# Substitutions in a nanobody designed against a DUF2794 protein

The target was a DUF2794 domain-containing protein from Alphaproteobacteria, and the sequence used may represent one domain of it. The site comprised a helical face, neighbouring strands and nearby loops, with a mixture of nonpolar and charged side chains.

Target sequence: MSQVSNPKKSRRPLYFTRSELGLILAAYSARVAAGEWRDYALDHLTGSAAFSIFRHTHETPVYVIEKQQRHHKERPQFILRDNKRVLCKATMVQDVINHFDKLPRLISG

Starting binder, a nanobody (VHH) of 122 residues: QVQLVESGGGLVQAGGSLRLSCAASGLTGEVLDMGWFRQAPGKEREFVAAIFLGEIIVYADSVKGRFTISRDNSKNTQYLQMNSLKPEDTAVYYCAARGLRPSGGLRTEVYWGQGTQVTVSS

All structures and outcomes described here were computed, and none was measured. Residues are numbered sequentially along each chain, without an antibody numbering scheme. Each design was made from, and compared with, the best one up to that point, termed the current lead.

## T108G

Binder T108, in CDR3, only grazed target R38. Predicted affinity following T108G was higher, and this design became the current lead.

The pose shifted, leaving G108 lightly touching target D39 and T57. Binder R107 gained a salt bridge to target D39, binder D33 moved its packing from target W37 to Y40, and binder E55 settled against target R18. Binder F37 left target W37, and binder E44 lost its salt bridge to target R105. Removing a branched side chain may have given CDR3 the room or flexibility to adopt this arrangement.

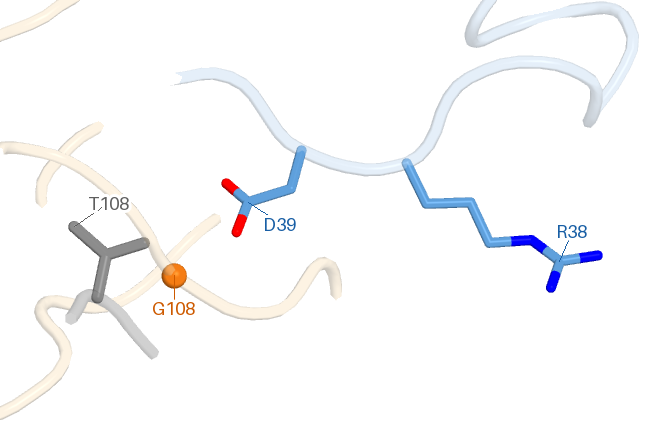
T108G beside target R38 and D39, with the old side chain in gray, the new one in orange and target residues in blue. Dashes in these pictures mark polar contacts in a single prediction; only those that persist from model to model count as bonds in the text.

## F52S

Binder F52, in CDR2, rested against L25 of the target helix. With F52S, binding was expected to decrease sharply relative to the current lead, and the substitution was discarded.

The variant could not be placed reliably on the target. Serine is small and polar, and probably could not replace the nonpolar surface that the ring offered the leucine.

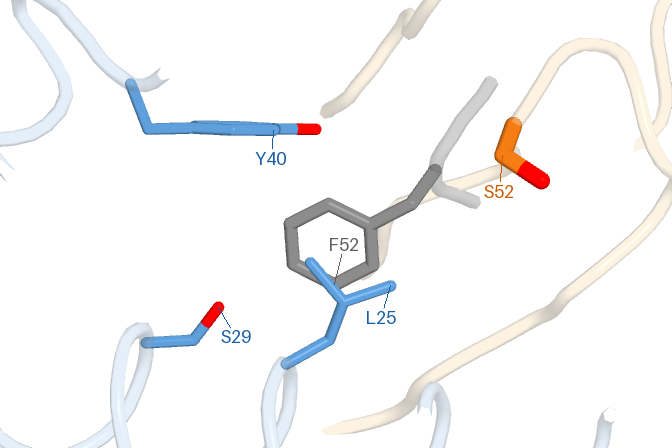
F52S with target L25, S29 and Y40.

## D33T

Binder D33, in CDR1, lay against target Y40 and was hydrogen bonded to it. The predicted outcome for D33T, compared with the current lead, was a large loss, so aspartate was retained.

No dependable model of the complex emerged. A carboxylate is a good acceptor for a tyrosine hydroxyl, and the neutral, branched threonine may have lacked the charge or geometry to take its place.

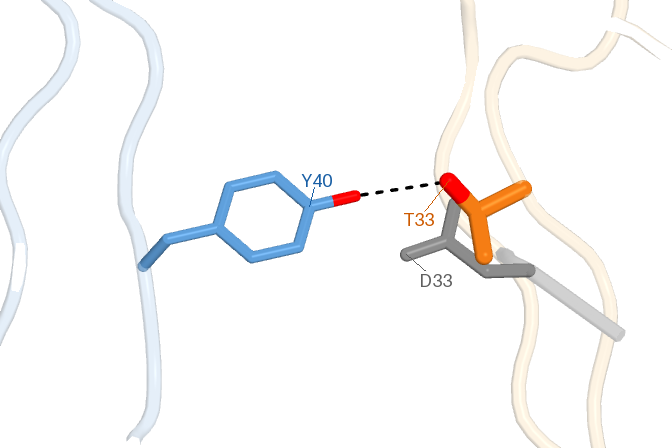
D33T with target Y40.

## D33N/G108R

This design replaced binder D33, the partner of target Y40, and binder G108, which brushed target D39 and T57. The D33N/G108R variant showed much poorer predicted binding and was not kept.

Its position on the target was uncertain. Asparagine preserves the size of aspartate but not its charge, while arginine adds considerable bulk where there had been none. Either could have been responsible.

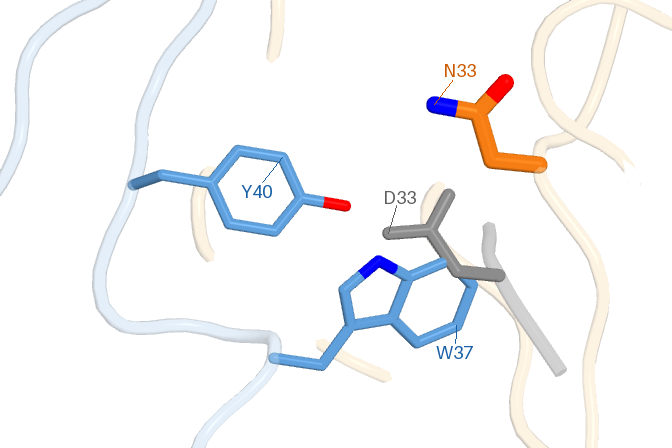
The D33N substitution with target W37 and Y40.

## L106V

Binder L106, in CDR3, had no persistent contact with the target. The L106V variant brought no appreciable gain or loss in predicted binding, and the current lead stood.

Valine likewise made no lasting contact, consistent with a position where a smaller aliphatic side chain served equally well.

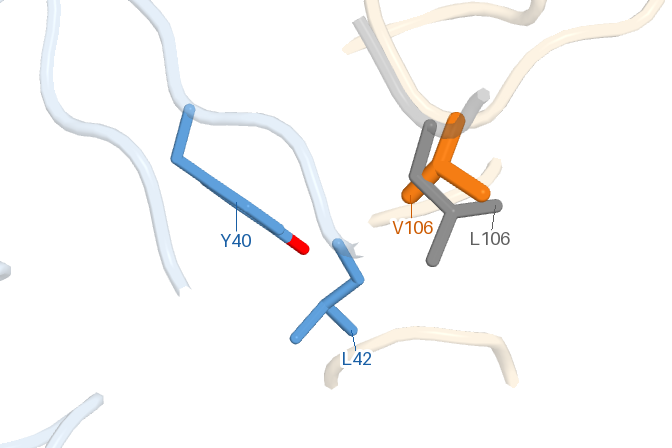
L106V with target Y40 and L42.

## L53V

Binder L53, in CDR2, made only marginal contact with target Y40 and L42. Set against the current lead, L53V was predicted to be roughly equivalent and was not carried forward.

Valine still grazed target Y40. Binder E55 lost its packing and salt bridge with target R18, while binder G54 gained a backbone hydrogen bond to that arginine and binder E44 regained its salt bridge to target R105. These exchanges may have offset one another or simply mattered little.

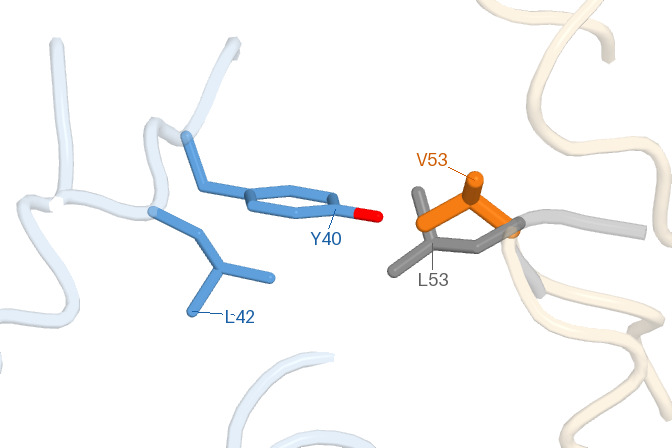
L53V with target Y40 and L42.

## R101G

Binder R101, in CDR3, lightly touched T57 and H58 in a target loop. Modelled affinity following R101G was essentially unchanged, and the substitution was not adopted.

Glycine made no stable contact. Binder R98 and V110 gained packing on target D39 and R38, respectively, and binder E55 lost its packing on target R18. The arginine appeared to contribute little net benefit.

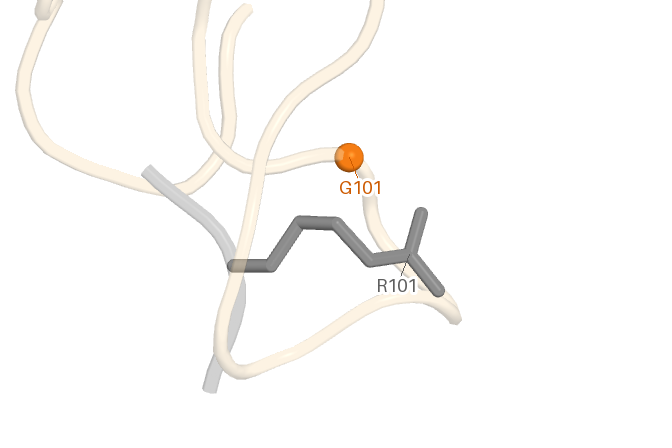
R101G, with the old binder laid onto the new pose and no target residue close enough to be drawn.

## V110L

Binder V110, in CDR3, only just reached target R38. Once V110L was introduced, binding was expected to increase greatly, and this variant became the current lead.

Leucine packed against target R38. Binder R98 also gained packing on target D39, and binder E55 lost it on target R18, but both shifts had accompanied R101G without benefit. The likelier explanation was the longer reach of leucine, which could cover the aliphatic portion of the target arginine.

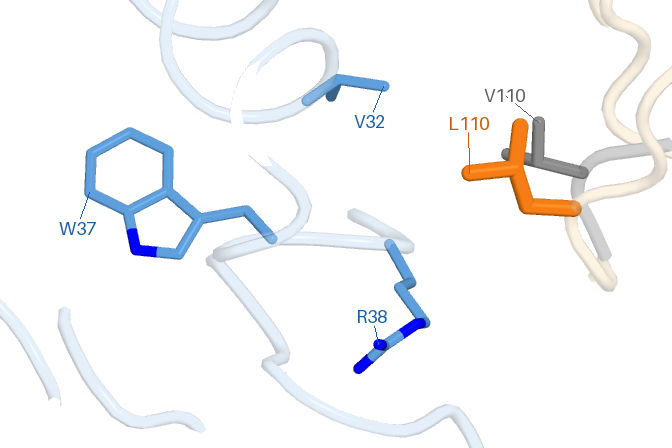
V110L with target V32, W37 and R38.

## M34V

Binder M34, in CDR1, had no sustained contact with the target. The computed binding outcome for M34V, with the current lead as the reference, was a loss, and methionine was retained.

Valine also stayed clear of the target, yet binder R98 lost its packing on target D39 and its hydrogen bond to target Y40. The backbone hydrogen bond from binder G108 to target T57 also disappeared. This position usually points into the nanobody core, so a shorter, branched residue may have altered the support beneath the binding loops.

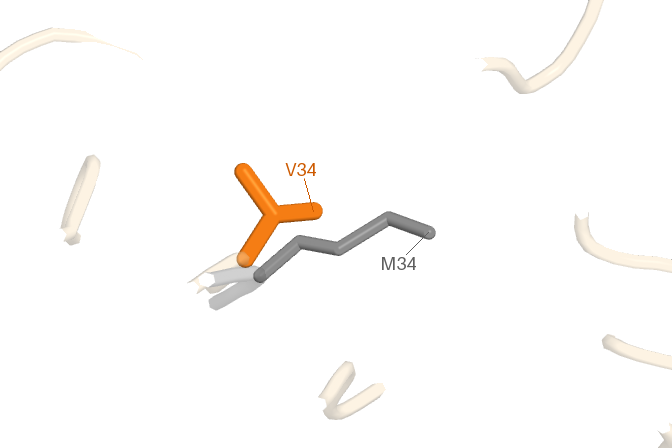
M34V, with no target residue close enough to be drawn.

## F52Y/G108N

In the current lead, binder F52 lay against target L25 and Y40, and binder G108 formed a backbone hydrogen bond to target T57. The F52Y/G108N variant showed poorer modelled binding and was set aside.

Tyrosine kept the ring's contacts, added packing on target Y28 and hydrogen bonded to target S29. Asparagine preserved the backbone bond, although binder R98 no longer packed against target D39. The added contacts did not explain the decline. Burial of a hydroxyl or loss of glycine's flexibility may have been costly, but the two were not separated.

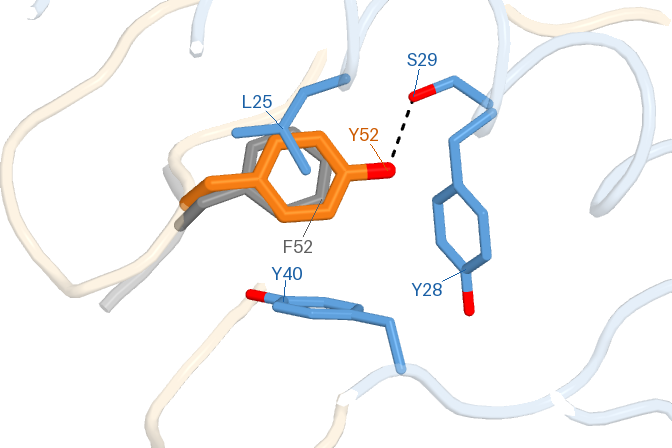
The F52Y substitution with target L25, Y28, S29 and Y40.

## L106G

Binder L106 still had no lasting contact with the target. The L106G variant was predicted to bind less well and was dropped.

Glycine skimmed target D39, Y40 and A41. Binder R98 lost both packing and hydrogen bonding with target Y40, bonding instead to the backbone of target R38, and binder G108 lost its bond to target T57. Since valine had been tolerated, an aliphatic side chain here probably helped maintain the shape of CDR3.

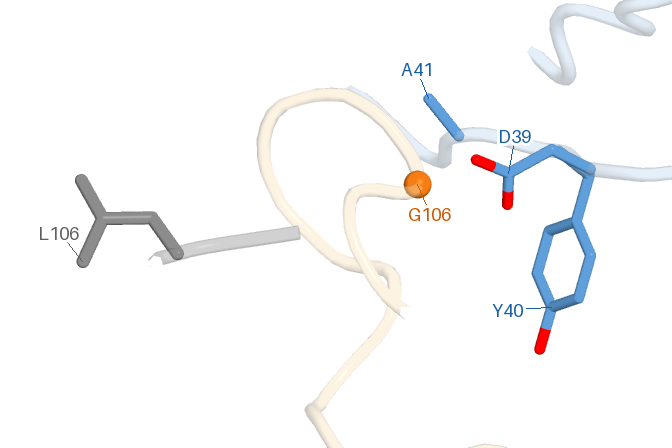
L106G with target D39, Y40 and A41, the old binder laid onto the new pose.

## R98L

Binder R98, in CDR3, packed against target D39 and Y40, forming a salt bridge with the former and a hydrogen bond with the latter. Relative to the current lead, R98L was predicted to be worse, and arginine was kept.

Leucine made only a glancing contact with target V32. Binder L110 gained packing on that valine, while binder framework residue W112 lost it. The decline probably reflected the loss of a long, cationic side chain able to engage both the acid and the tyrosine.

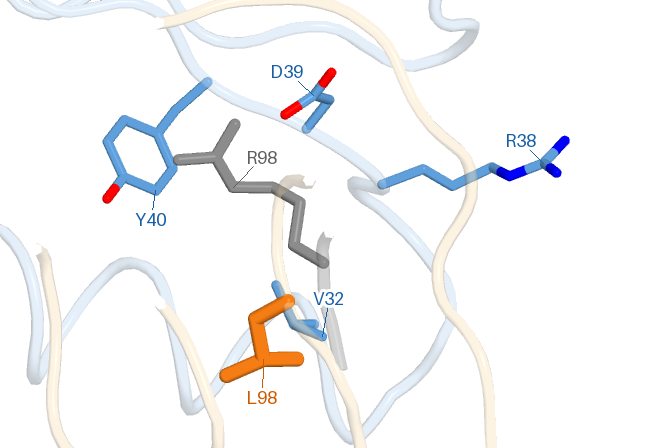
R98L with target V32, R38, D39 and Y40.

## D33Y/V58L

Binder D33 was hydrogen bonded to and packed against target Y40, while binder V58, in CDR2, sat against target A26. Predicted affinity following D33Y/V58L was far lower, and neither substitution was retained.

The variant had no well-defined binding mode. Both replacements were larger and could have crowded the interface. The result matched those of the other designs lacking D33, so the effect of V58L remained unknown.

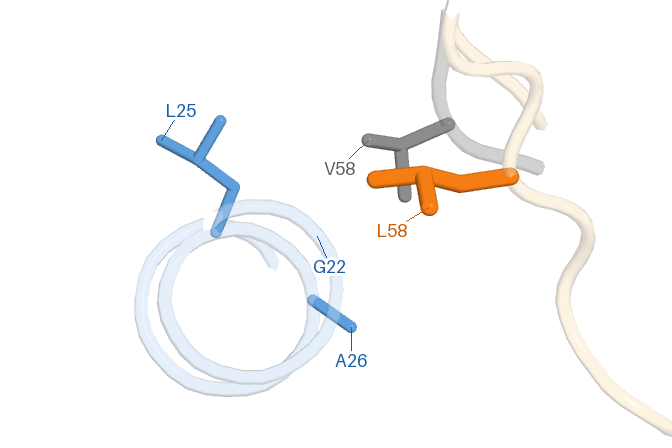
The V58L substitution with target G22, L25 and A26.

## F52D/R101S

Binder F52 contacted target L25 and Y40, and binder R101 was hydrogen bonded to target H58 in the current lead. With F52D/R101S, binding was expected to fall steeply, and the pair was discarded.

The complex could not be modelled with confidence. Placing a charge against the target leucine was the more plausible cause, given the earlier results for F52S and R101G, although this design did not isolate it.

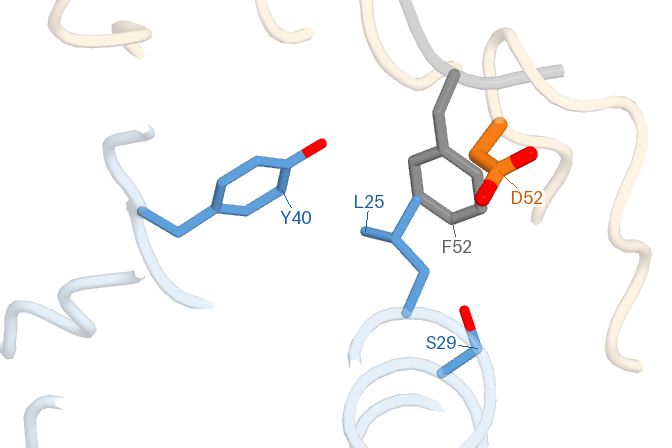
The F52D substitution with target L25, S29 and Y40.

## V58S/R98W

Binder V58 rested on target A26, and binder R98 engaged target D39 and Y40. The predicted outcome for V58S/R98W was a large loss, leaving the current lead in place.

Serine still contacted target A26 and added a hydrogen bond to the backbone of target G22. Tryptophan reproduced none of the arginine's interactions and only brushed target Y28 and S29. In the binder framework, R45 lost its hydrogen bond to the backbone of target A33, and W112 lost contact with target V32. Removing R98 probably contributed, but the greater penalty than with R98L could have come from either substitution.

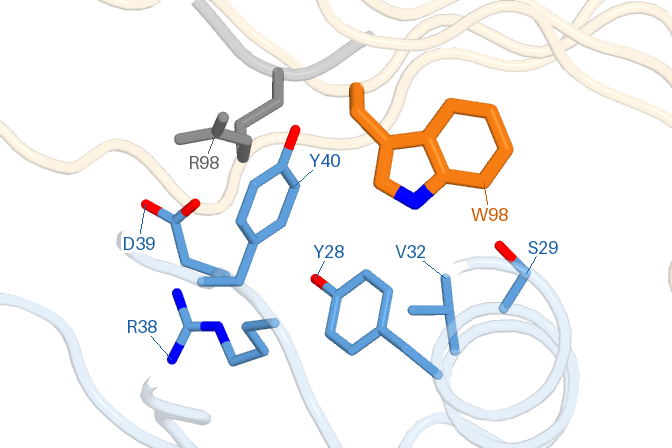
The R98W substitution with target Y28, S29, V32, R38, D39 and Y40.

## G99V/R101L

Within binder CDR3, G99 had no persistent target contact and R101 was hydrogen bonded to target H58. The G99V/R101L variant showed better predicted binding and became the current lead.

Leucine packed against target T57 in place of that hydrogen bond, and binder R107 gained packing on target A41. V99 remained out of steady contact. Leucine may have suited the threonine's methyl group, and valine may have stiffened the loop, but neither was tested alone.

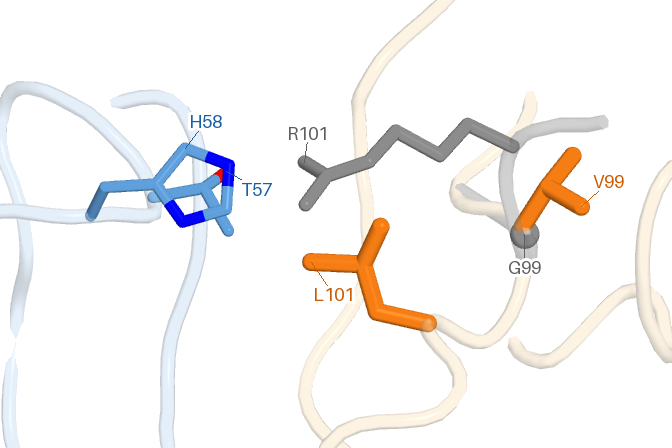
G99V/R101L with target T57 and H58, the old binder laid onto the new pose.

## Overall best design

The best design carried G99V/R101L/T108G/V110L. It was predicted to bind far better than the starting nanobody, with a confidently modelled interface.

Final sequence: QVQLVESGGGLVQAGGSLRLSCAASGLTGEVLDMGWFRQAPGKEREFVAAIFLGEIIVYADSVKGRFTISRDNSKNTQYLQMNSLKPEDTAVYYCAARVLLPSGGLRGELYWGQGTQVTVSS

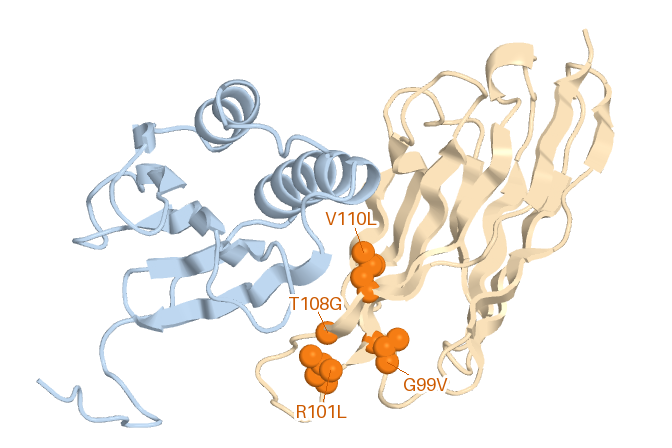
The whole final complex, with the target in pale blue, the binder in pale orange and side chains differing from the start as orange spheres.

## What the predictions favored

The predictions favored a binder that met target D39 and Y40 with charged side chains and covered the adjacent helix with nonpolar ones. Binder D33 and R98 both hydrogen bonded to target Y40, R98 and R107 formed salt bridges with target D39, and F52 spanned target L25 and Y40. Every design replacing D33, F52 or R98 fared worse, and single substitutions supported the importance of each. Binder I56 and V58, with framework residues F37, R45, F47 and W112, covered more of the helix, although their individual contributions were not established.

In binder CDR3, the preferred residues were leucine at 110, against target R38, and glycine at 108, whose backbone bonded to target D39 and T57. Valine at 99 and leucine at 101 were favored as a pair. The predictions argued against small polar residues at binder position 52, removal of the charges at 33 or 98, and trimming M34 to valine or L106 to glycine, even though neither of those two residues steadily touched the target.